User: The target is a STAS domain-containing protein from Micromonosporaceae.

Target sequence: MTTATVDVTTSSDGTLVIHPLGRLDAEDTIGLRRTVVRAIRHDRPLRLVLDLTDAVDLDPINLGTLAAACHLGDDHQVAVFLDHRSPALAERLHAAGVPRHRLRHVS

Starting nanobody, numbered sequentially: QVQLVESGGGSVQAGGSLRLSCAASGYTLSDAIVAWFRQAPGKGDERVAVIVVSTGRTNYADSVKGRFTISQDNAKNTVYLQMNSLKPEDTALYYCASLYSVGPYDEQLNWGQGTQVTVSS

Structure prediction before any mutation:
């Protein structure tokens, strides 16, 4: 099983982008959570995008982690958005506690 | 046509005060999140203050708590940063940014050009 890579970049408009690639197993979830928490609590951009368009097999623990990231963002005035290409994934994320206005469908 | 413009920077002695302004044109800040950032020589960017304009909620970096105050004047479409008890380490380029989201597919992140603050001992 190949461990997922988490890319962190800053877009030209100043948006911080966290981009997981591949399967997110339990060990990768810990690294993803750490990266997201640092971005929100330390870096504190106005906008943080979690780009899920290349993530494969999101374990239910990841759904809860991503929902928690949205609430942590609200507490720190960091606007967190989750970019996806799958309406089924979006519904799973919403059921896990992600507000609909944080879910962005990307073609 | 959409702009954020900072003003009010300058040179002061330690212990002095300055008020920075961040004025928007071409759009309204009333539903935006507005933040002040600073970049000191040889250091990365630091978010010093943020305001959710619709609610008035604010947050501050630990380095400026108790000394800086962010506020809004919606009639002037302007956000202010009142900086008191200034220290030499507050010397930086100060710039504002706004985030206005009209929906999940229509988000606008705008940046000002910055205004220099220099605090001498």
């Amino acid at each position: 099983m190949t461990t997922a890579t988490v890319d962190v970049t800053t877009s030209s408009d100043g948006t911080l982008v966290i981009h997981p690639l591949g399967r997110l197993d339990a060990e990768d979830t810990i690294g993803l959570r750490r990266t997201v928490v640092r971005a929100i609590r330390h870096d504190r951009p106005l906008r943080l995008v979690l780009d899920l368009t290349d993530a494969v097999d999101l374990d239910p623990i990841n759904l809860g982690t991503l929902a928690a990231a949205c609430h942590l963002g609200d507490d720190h005035q960091v606007a967190v958005f989750l970019d996806h290409r799958s309406p089924a994934l979006a519904e799973r994320l919403h059921a896990a506690g992600v507000p609909r206005h944080r879910l962005r469908h990307v073609s | 046509q959409v702009q954020l413009v900072e003003s009010g920077g300058g040179s002061v002695q330690a212990g002095g005060s300055l008020r920075l302004s961040c004025a928007a044109s071409g759009y309204t800040l009333s539903d935006a999140i507005v933040a002040w950032f600073r970049q000191a020589p040889g250091k990365g960017d630091e978010r010093v203050a943020v305001i959710v304009v619709s609610t008035g909620r604010t947050n501050y970096a630990d380095s400026v708590k108790g000394r800086f105050t962010i506020s809004q004047d919606n009639a002037k479409n302007t956000v202010y940063l009142q900086m008191n008890s200034l220290k030499p380490e507050d010397t930086a380029l100060y710039y504002c940014a706004s985030l206005y989201s009209v929906g999940p597919y229509d988000e606008q992140l705008n940046w000002g050009q910055g205004t220099q603050v220099t605090v001498s001992s």

Model: All structures and effects described here are computed, and none rests on a binding measurement.

User: What does A97P do to the nanobody?

Model: It is predicted to be damaging. In CDR3, proline presses against target L46, which alanine only grazes. However, binder F37 loses L46 and binder Y105 loses target R104, perhaps because the rigid ring distorts the base of the loop.

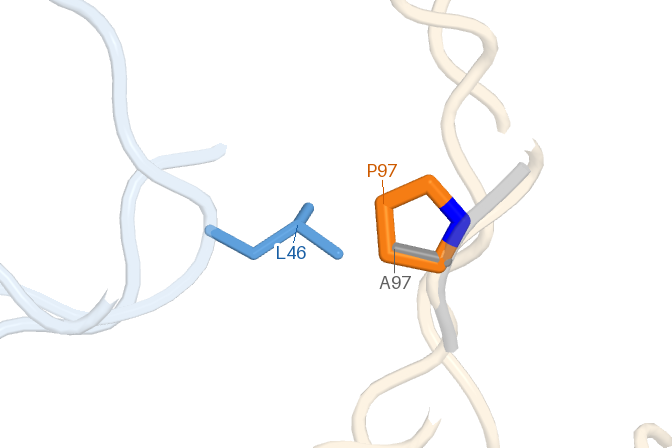
A97P beside target L46, with the old side chain gray, the new one orange and the target blue. The close-ups each come from a single predicted structure, whose polar contacts are dashed; the description keeps to bonds found in a majority of the models.

User: How about A35K+S98V?

Model: This candidate is predicted to be severely damaging, with no reliable binding pose. A35 in CDR1 rests against target L46, and S98 in CDR3 brushes it. Lysine may be too long and charged for that spot, but the swaps cannot be judged separately.

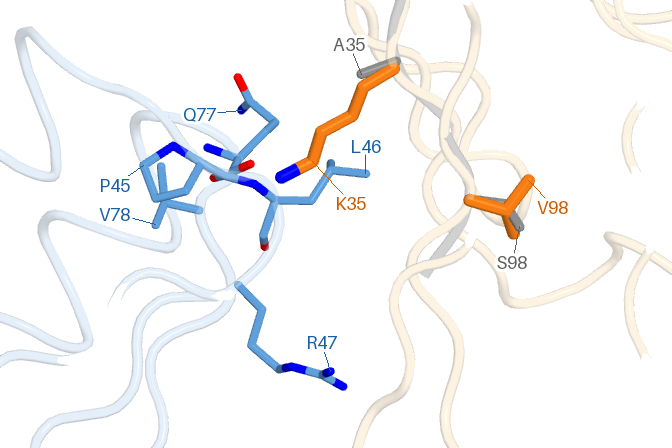
A35K+S98V overlaid on the reference pose, near target P45, L46 and R47.

User: And L109R?

Model: The swap is predicted to be very damaging. This CDR3 leucine lies against target L46 and R47, and with arginine no dependable complex emerges. A positive charge is plausibly unwelcome beside a leucine and another arginine.

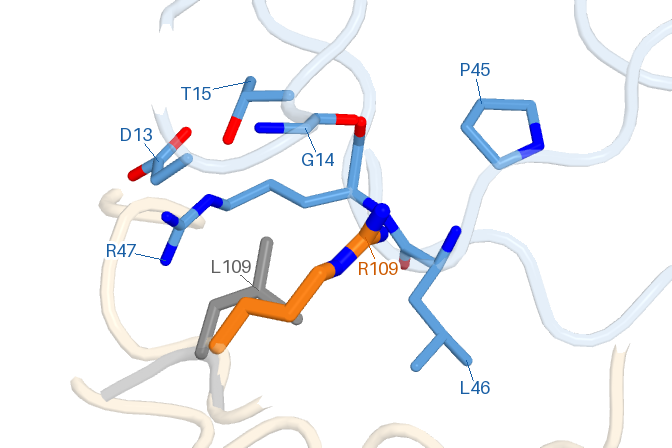
L109R overlaid on the reference pose, near target D13, L46 and R47.

User: What about A35D?

Model: On its own it is predicted to be severely damaging, leaving the binding pose uncertain. Alanine's methyl group meets target L46, where a carboxylate would probably lose water without gaining a partner.

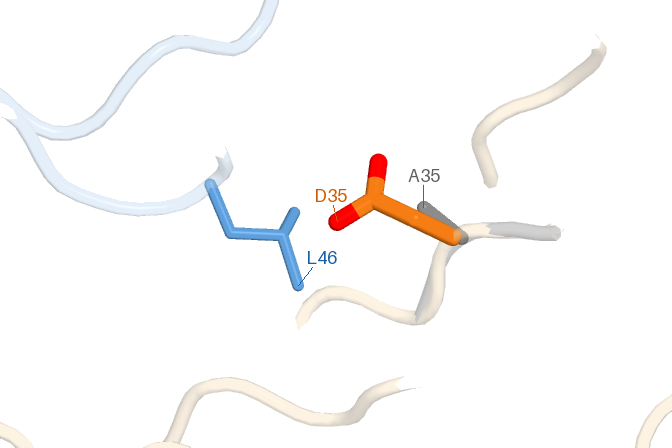
A35D overlaid on the reference pose, beside target L46.

User: How does L109W fare?

Model: It is predicted to be heavily damaging, and no convincing arrangement replaces the one with leucine against target L46 and R47. Tryptophan is hydrophobic too, so size or shape probably matters here.

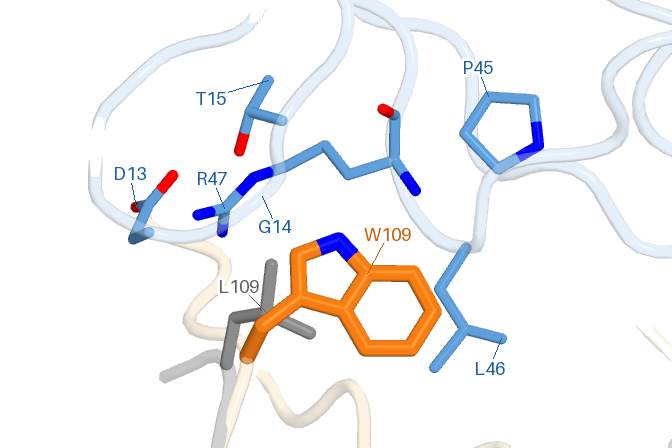
L109W overlaid on the reference pose, near target D13, L46 and R47.

User: What happens with N59K+Y105L?

Model: Together they are predicted to be very damaging. In the reference, N59 in CDR2 hydrogen-bonds to target Q77, while Y105 in CDR3 lies along target R104 and H105 and bonds to the latter's backbone. The candidate has no trustworthy pose, and either swap could be responsible.

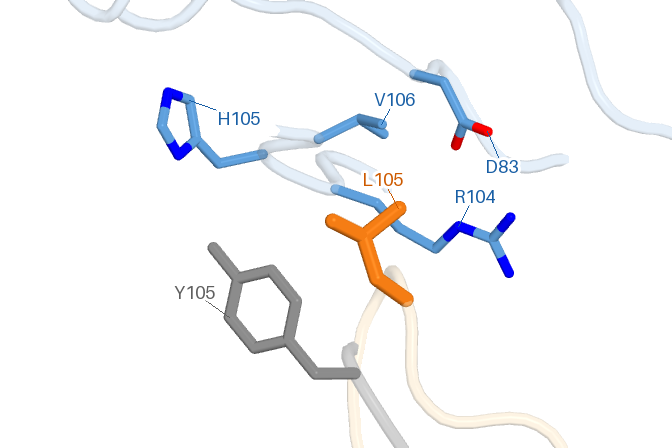
Y105L overlaid on the reference pose, near target R104 and H105.

User: And I33L+V52N?

Model: This pair is predicted to be advantageous and becomes the reference. In CDR1, L33 keeps isoleucine's contact with target L46 and also reaches Q77. Position 52 in CDR2 only skims Q77 before and after, and binder N59 loses its hydrogen bond to that residue. Leucine's reach may explain the gain, though neither swap is isolated.

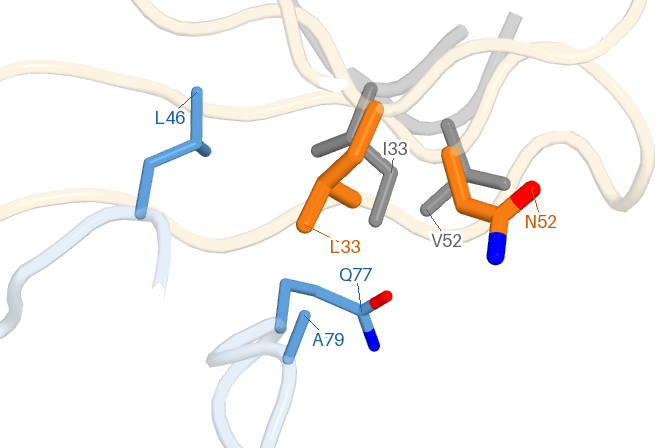
I33L+V52N with target L46, Q77 and A79.

User: What does L109I do?

Model: It is predicted to be advantageous, so it is carried forward. Leucine in the reference touches target D13, L46 and R47, whereas isoleucine keeps D13 and R47. The contacts do not explain the gain, though branching nearer the backbone might steady this stretch of CDR3.

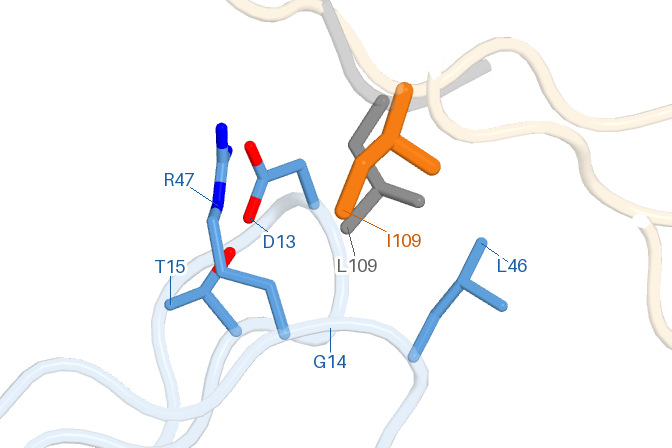
L109I with target D13, L46 and R47.

User: How about A97L?

Model: The swap is predicted to be severely damaging. Leucine, like alanine, makes only glancing contact with target L46, so the interface offers no clear explanation. The extra bulk may crowd the nanobody itself.

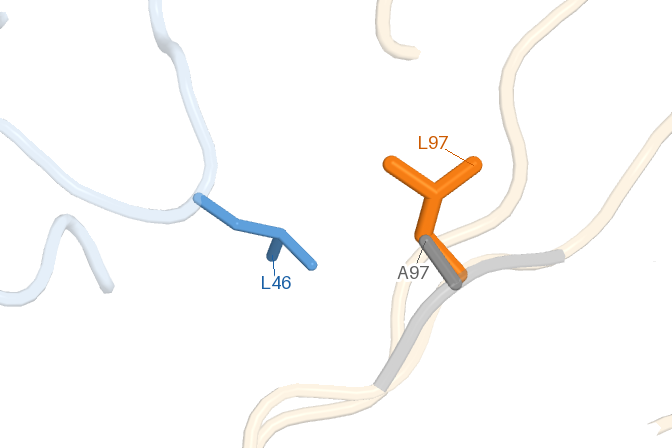
A97L beside target L46.

User: What about V102P+Y105L?

Model: The combination is predicted to be advantageous and gives a new reference. Y105 by now only grazes target R100 and L103, while L105 settles against target R104. V102 has no stable partner, and P102 lightly brushes target F81 and H101.

Binder I109 gains a backbone hydrogen bond to target D13 but loses its contact with target R47. Binder E107 gives up target F81 and its salt bridge to R104. Proline may reshape CDR3 to suit the leucine, but credit belongs to the pair. Since Y105L also appears in a damaging candidate, its surroundings seem to matter.

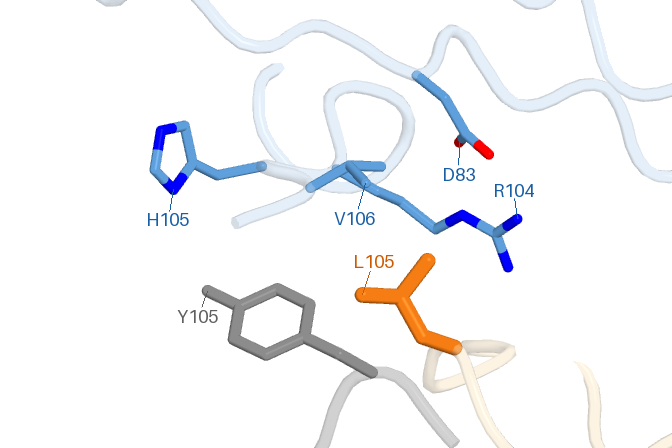
Y105L near target R104 and H105, with the old binder overlaid on the new pose.

User: And L33V+I109L?

Model: This candidate is predicted to be strongly damaging. L33 spans target L46, Q77 and A79, but the shorter valine only skims L46. I109, now against target D13 and L46, bonds to D13 through its backbone; leucine loses that bond and sits against G14, L46 and R47.

Binder N59 also loses its fit against target H76 and Q77. New hydrogen bonds from binder R57 to target D75 and Q77, and a contact between binder A35 and L46, apparently do not compensate.

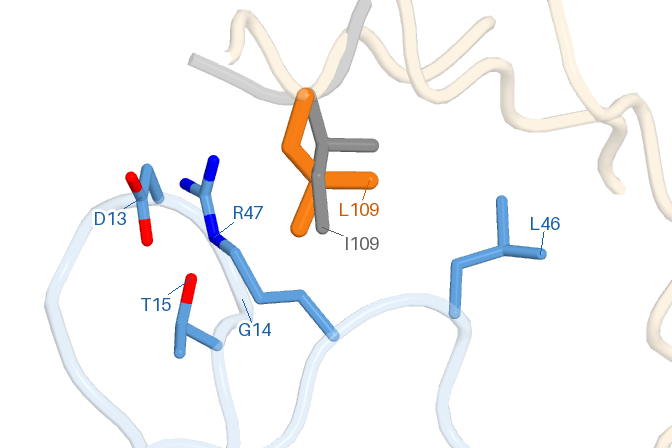
I109L with target D13, G14, L46 and R47.

User: What does E107W do?

Model: It is predicted to be damaging. This CDR3 position keeps its backbone hydrogen bond to target R47, the new ring meets target F81, and binder A35 and F37 gain contact with L46. Yet binder N59 loses Q77, L105 loses R104, and I109 loses its bond to D13. The large ring seems to shift the wider interface.

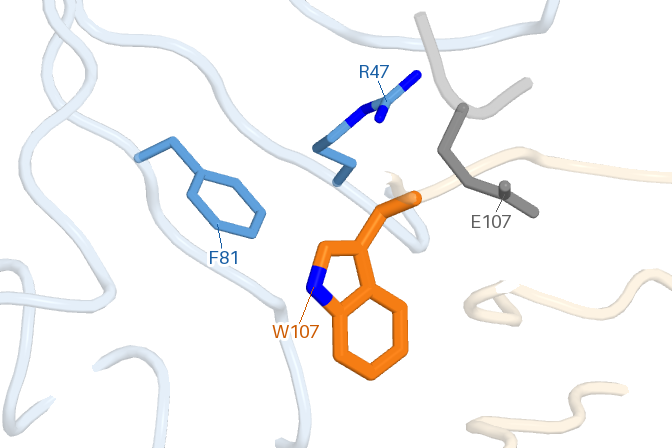
E107W with target R47 and F81.

User: How does L105F+I109K fare?

Model: It is predicted to be very damaging, and the complex cannot be placed reliably. The swaps replace the leucine against target R104 and the isoleucine against D13 and L46. Lysine recalls the trouble with arginine at 109, although phenylalanine may contribute.

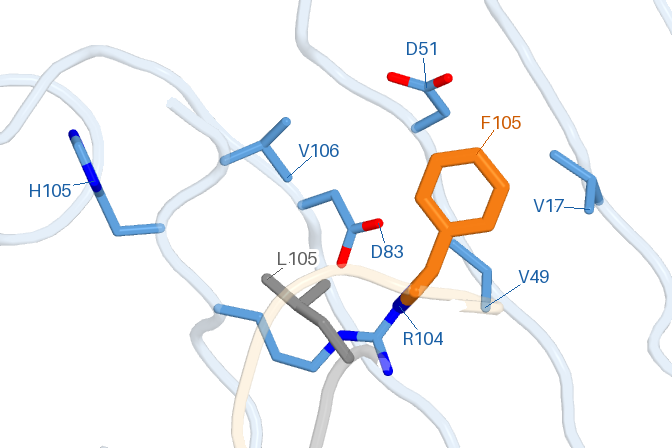
L105F with target D83, R104, H105 and V106.

User: What about L99F+G103R?

Model: These CDR3 swaps are predicted to be severely damaging. F99 keeps leucine's contacts with target L46 and R47 and adds A79. G103 makes a backbone hydrogen bond to target R104, whereas R103 finds no lasting partner. Glycine's flexibility may permit that bond, but the ring at 99 could also be at fault.

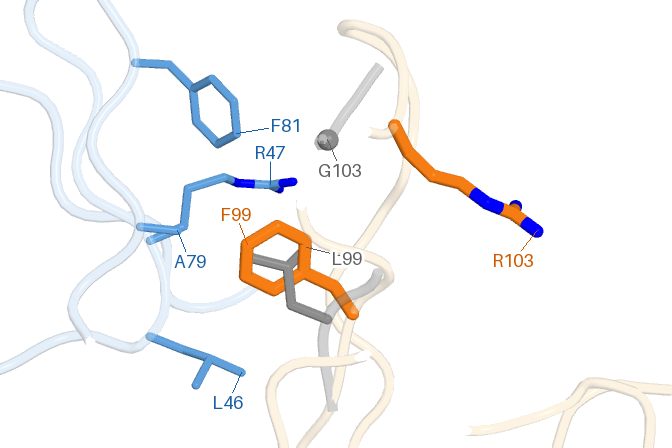
L99F+G103R with target L46, R47, A79 and F81.

User: And L33F+R57F?

Model: The pair is predicted to be damaging. F33 meets target L46, Q77 and A79 just as leucine does. In CDR2, R57 lightly touches target D74, D75 and Q77, while F57 only brushes Q77. Removing a positive charge near the aspartates may hurt, as might crowding at 33.

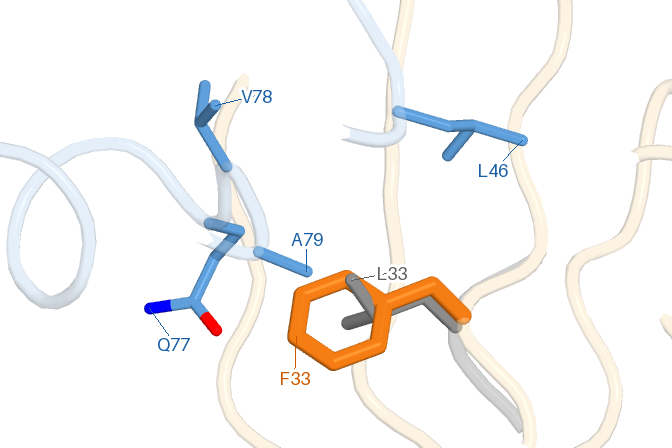
L33F with target L46, Q77 and A79.

User: What happens with R57Q+L99Q?

Model: The result is predicted to be heavily damaging. Q57 loses arginine's light contact with target D74 and D75, and Q99 puts a polar group against target L46 and R47 in place of leucine. Binder E107 regains its salt bridge to target R104, but L105 loses R104 and N59 loses Q77. Either swap could account for the decline.

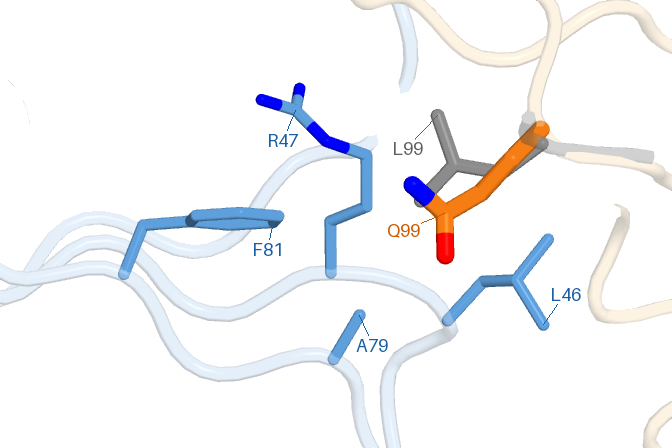
L99Q with target L46, R47, A79 and F81.

User: How about A35S+I109L?

Model: It is predicted to be very damaging, with no credible pose. Serine adds a hydroxyl where A35 now just grazes target L46, and leucine replaces the isoleucine against D13 and L46. The earlier single swap favors isoleucine at 109, but serine's share is unknown.

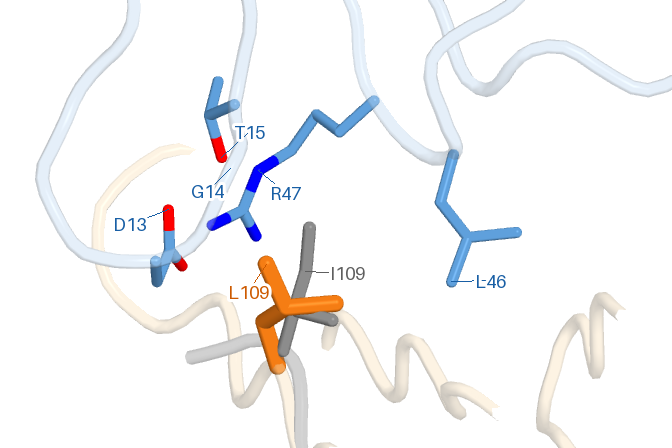
I109L overlaid on the reference pose, near target D13, L46 and R47.

User: And N59S+A97I?

Model: This candidate is predicted to be severely damaging and leaves the pose unresolved. N59 hydrogen-bonds to the backbone of target D75 and lies against H76 and Q77, which serine may be too short to do. Isoleucine also adds bulk where A97 skims target L46, so both swaps are suspect.

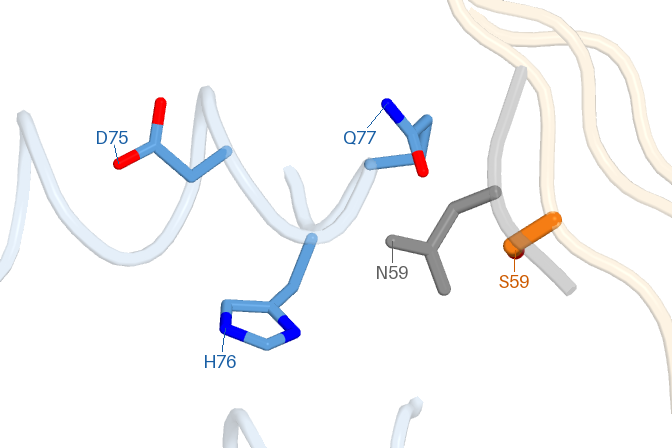
N59S with target D75, H76 and Q77.

User: Which design comes out best, and what does this target want?

Model: The best carries I33L+V52N+V102P+Y105L+L109I. It is predicted to be highly advantageous relative to the start, with a confidently modelled interface.

Final sequence: QVQLVESGGGSVQAGGSLRLSCAASGYTLSDALVAWFRQAPGKGDERVAVINVSTGRTNYADSVKGRFTISQDNAKNTVYLQMNSLKPEDTALYYCASLYSPGPLDEQINWGQGTQVTVSS

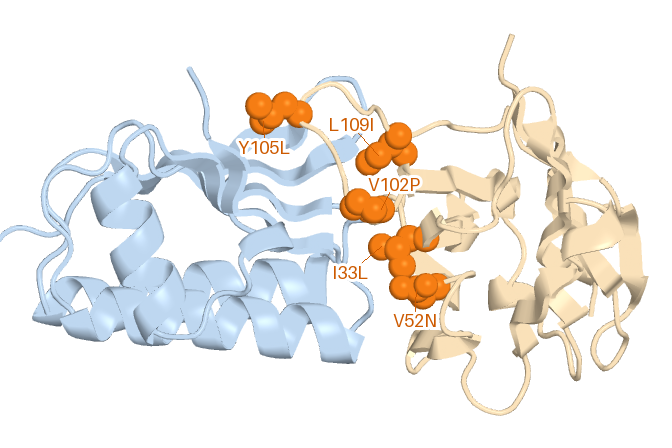
The final complex, with the target pale blue, the binder pale orange and the changed side chains as orange spheres.

The predictions favor medium-sized aliphatic side chains around target L46, supplied by binder L33, L99 and I109, with small alanines nearby at 35 and 97. They also favor L105 against target R104, in the company of P102.

Hydrogen bonds surround this patch. Binder N59 bonds to the backbone of target D75, binder R47 to that of H76 and Q77, and W111 to that of D13, while binder V50 rests against Q77. The backbones of binder G103, E107 and I109 engage target R104, R47 and D13 respectively, so the shape of CDR3 probably matters as much as its side chains.

Single swaps argue against aspartate at 35, proline or leucine at 97, tryptophan at 107, and arginine or tryptophan at 109. Paired swaps suggest, less firmly, keeping L33, R57, N59, L99 and G103. Overall, the predictions favor a snug fit around target L46, without added charge or bulk.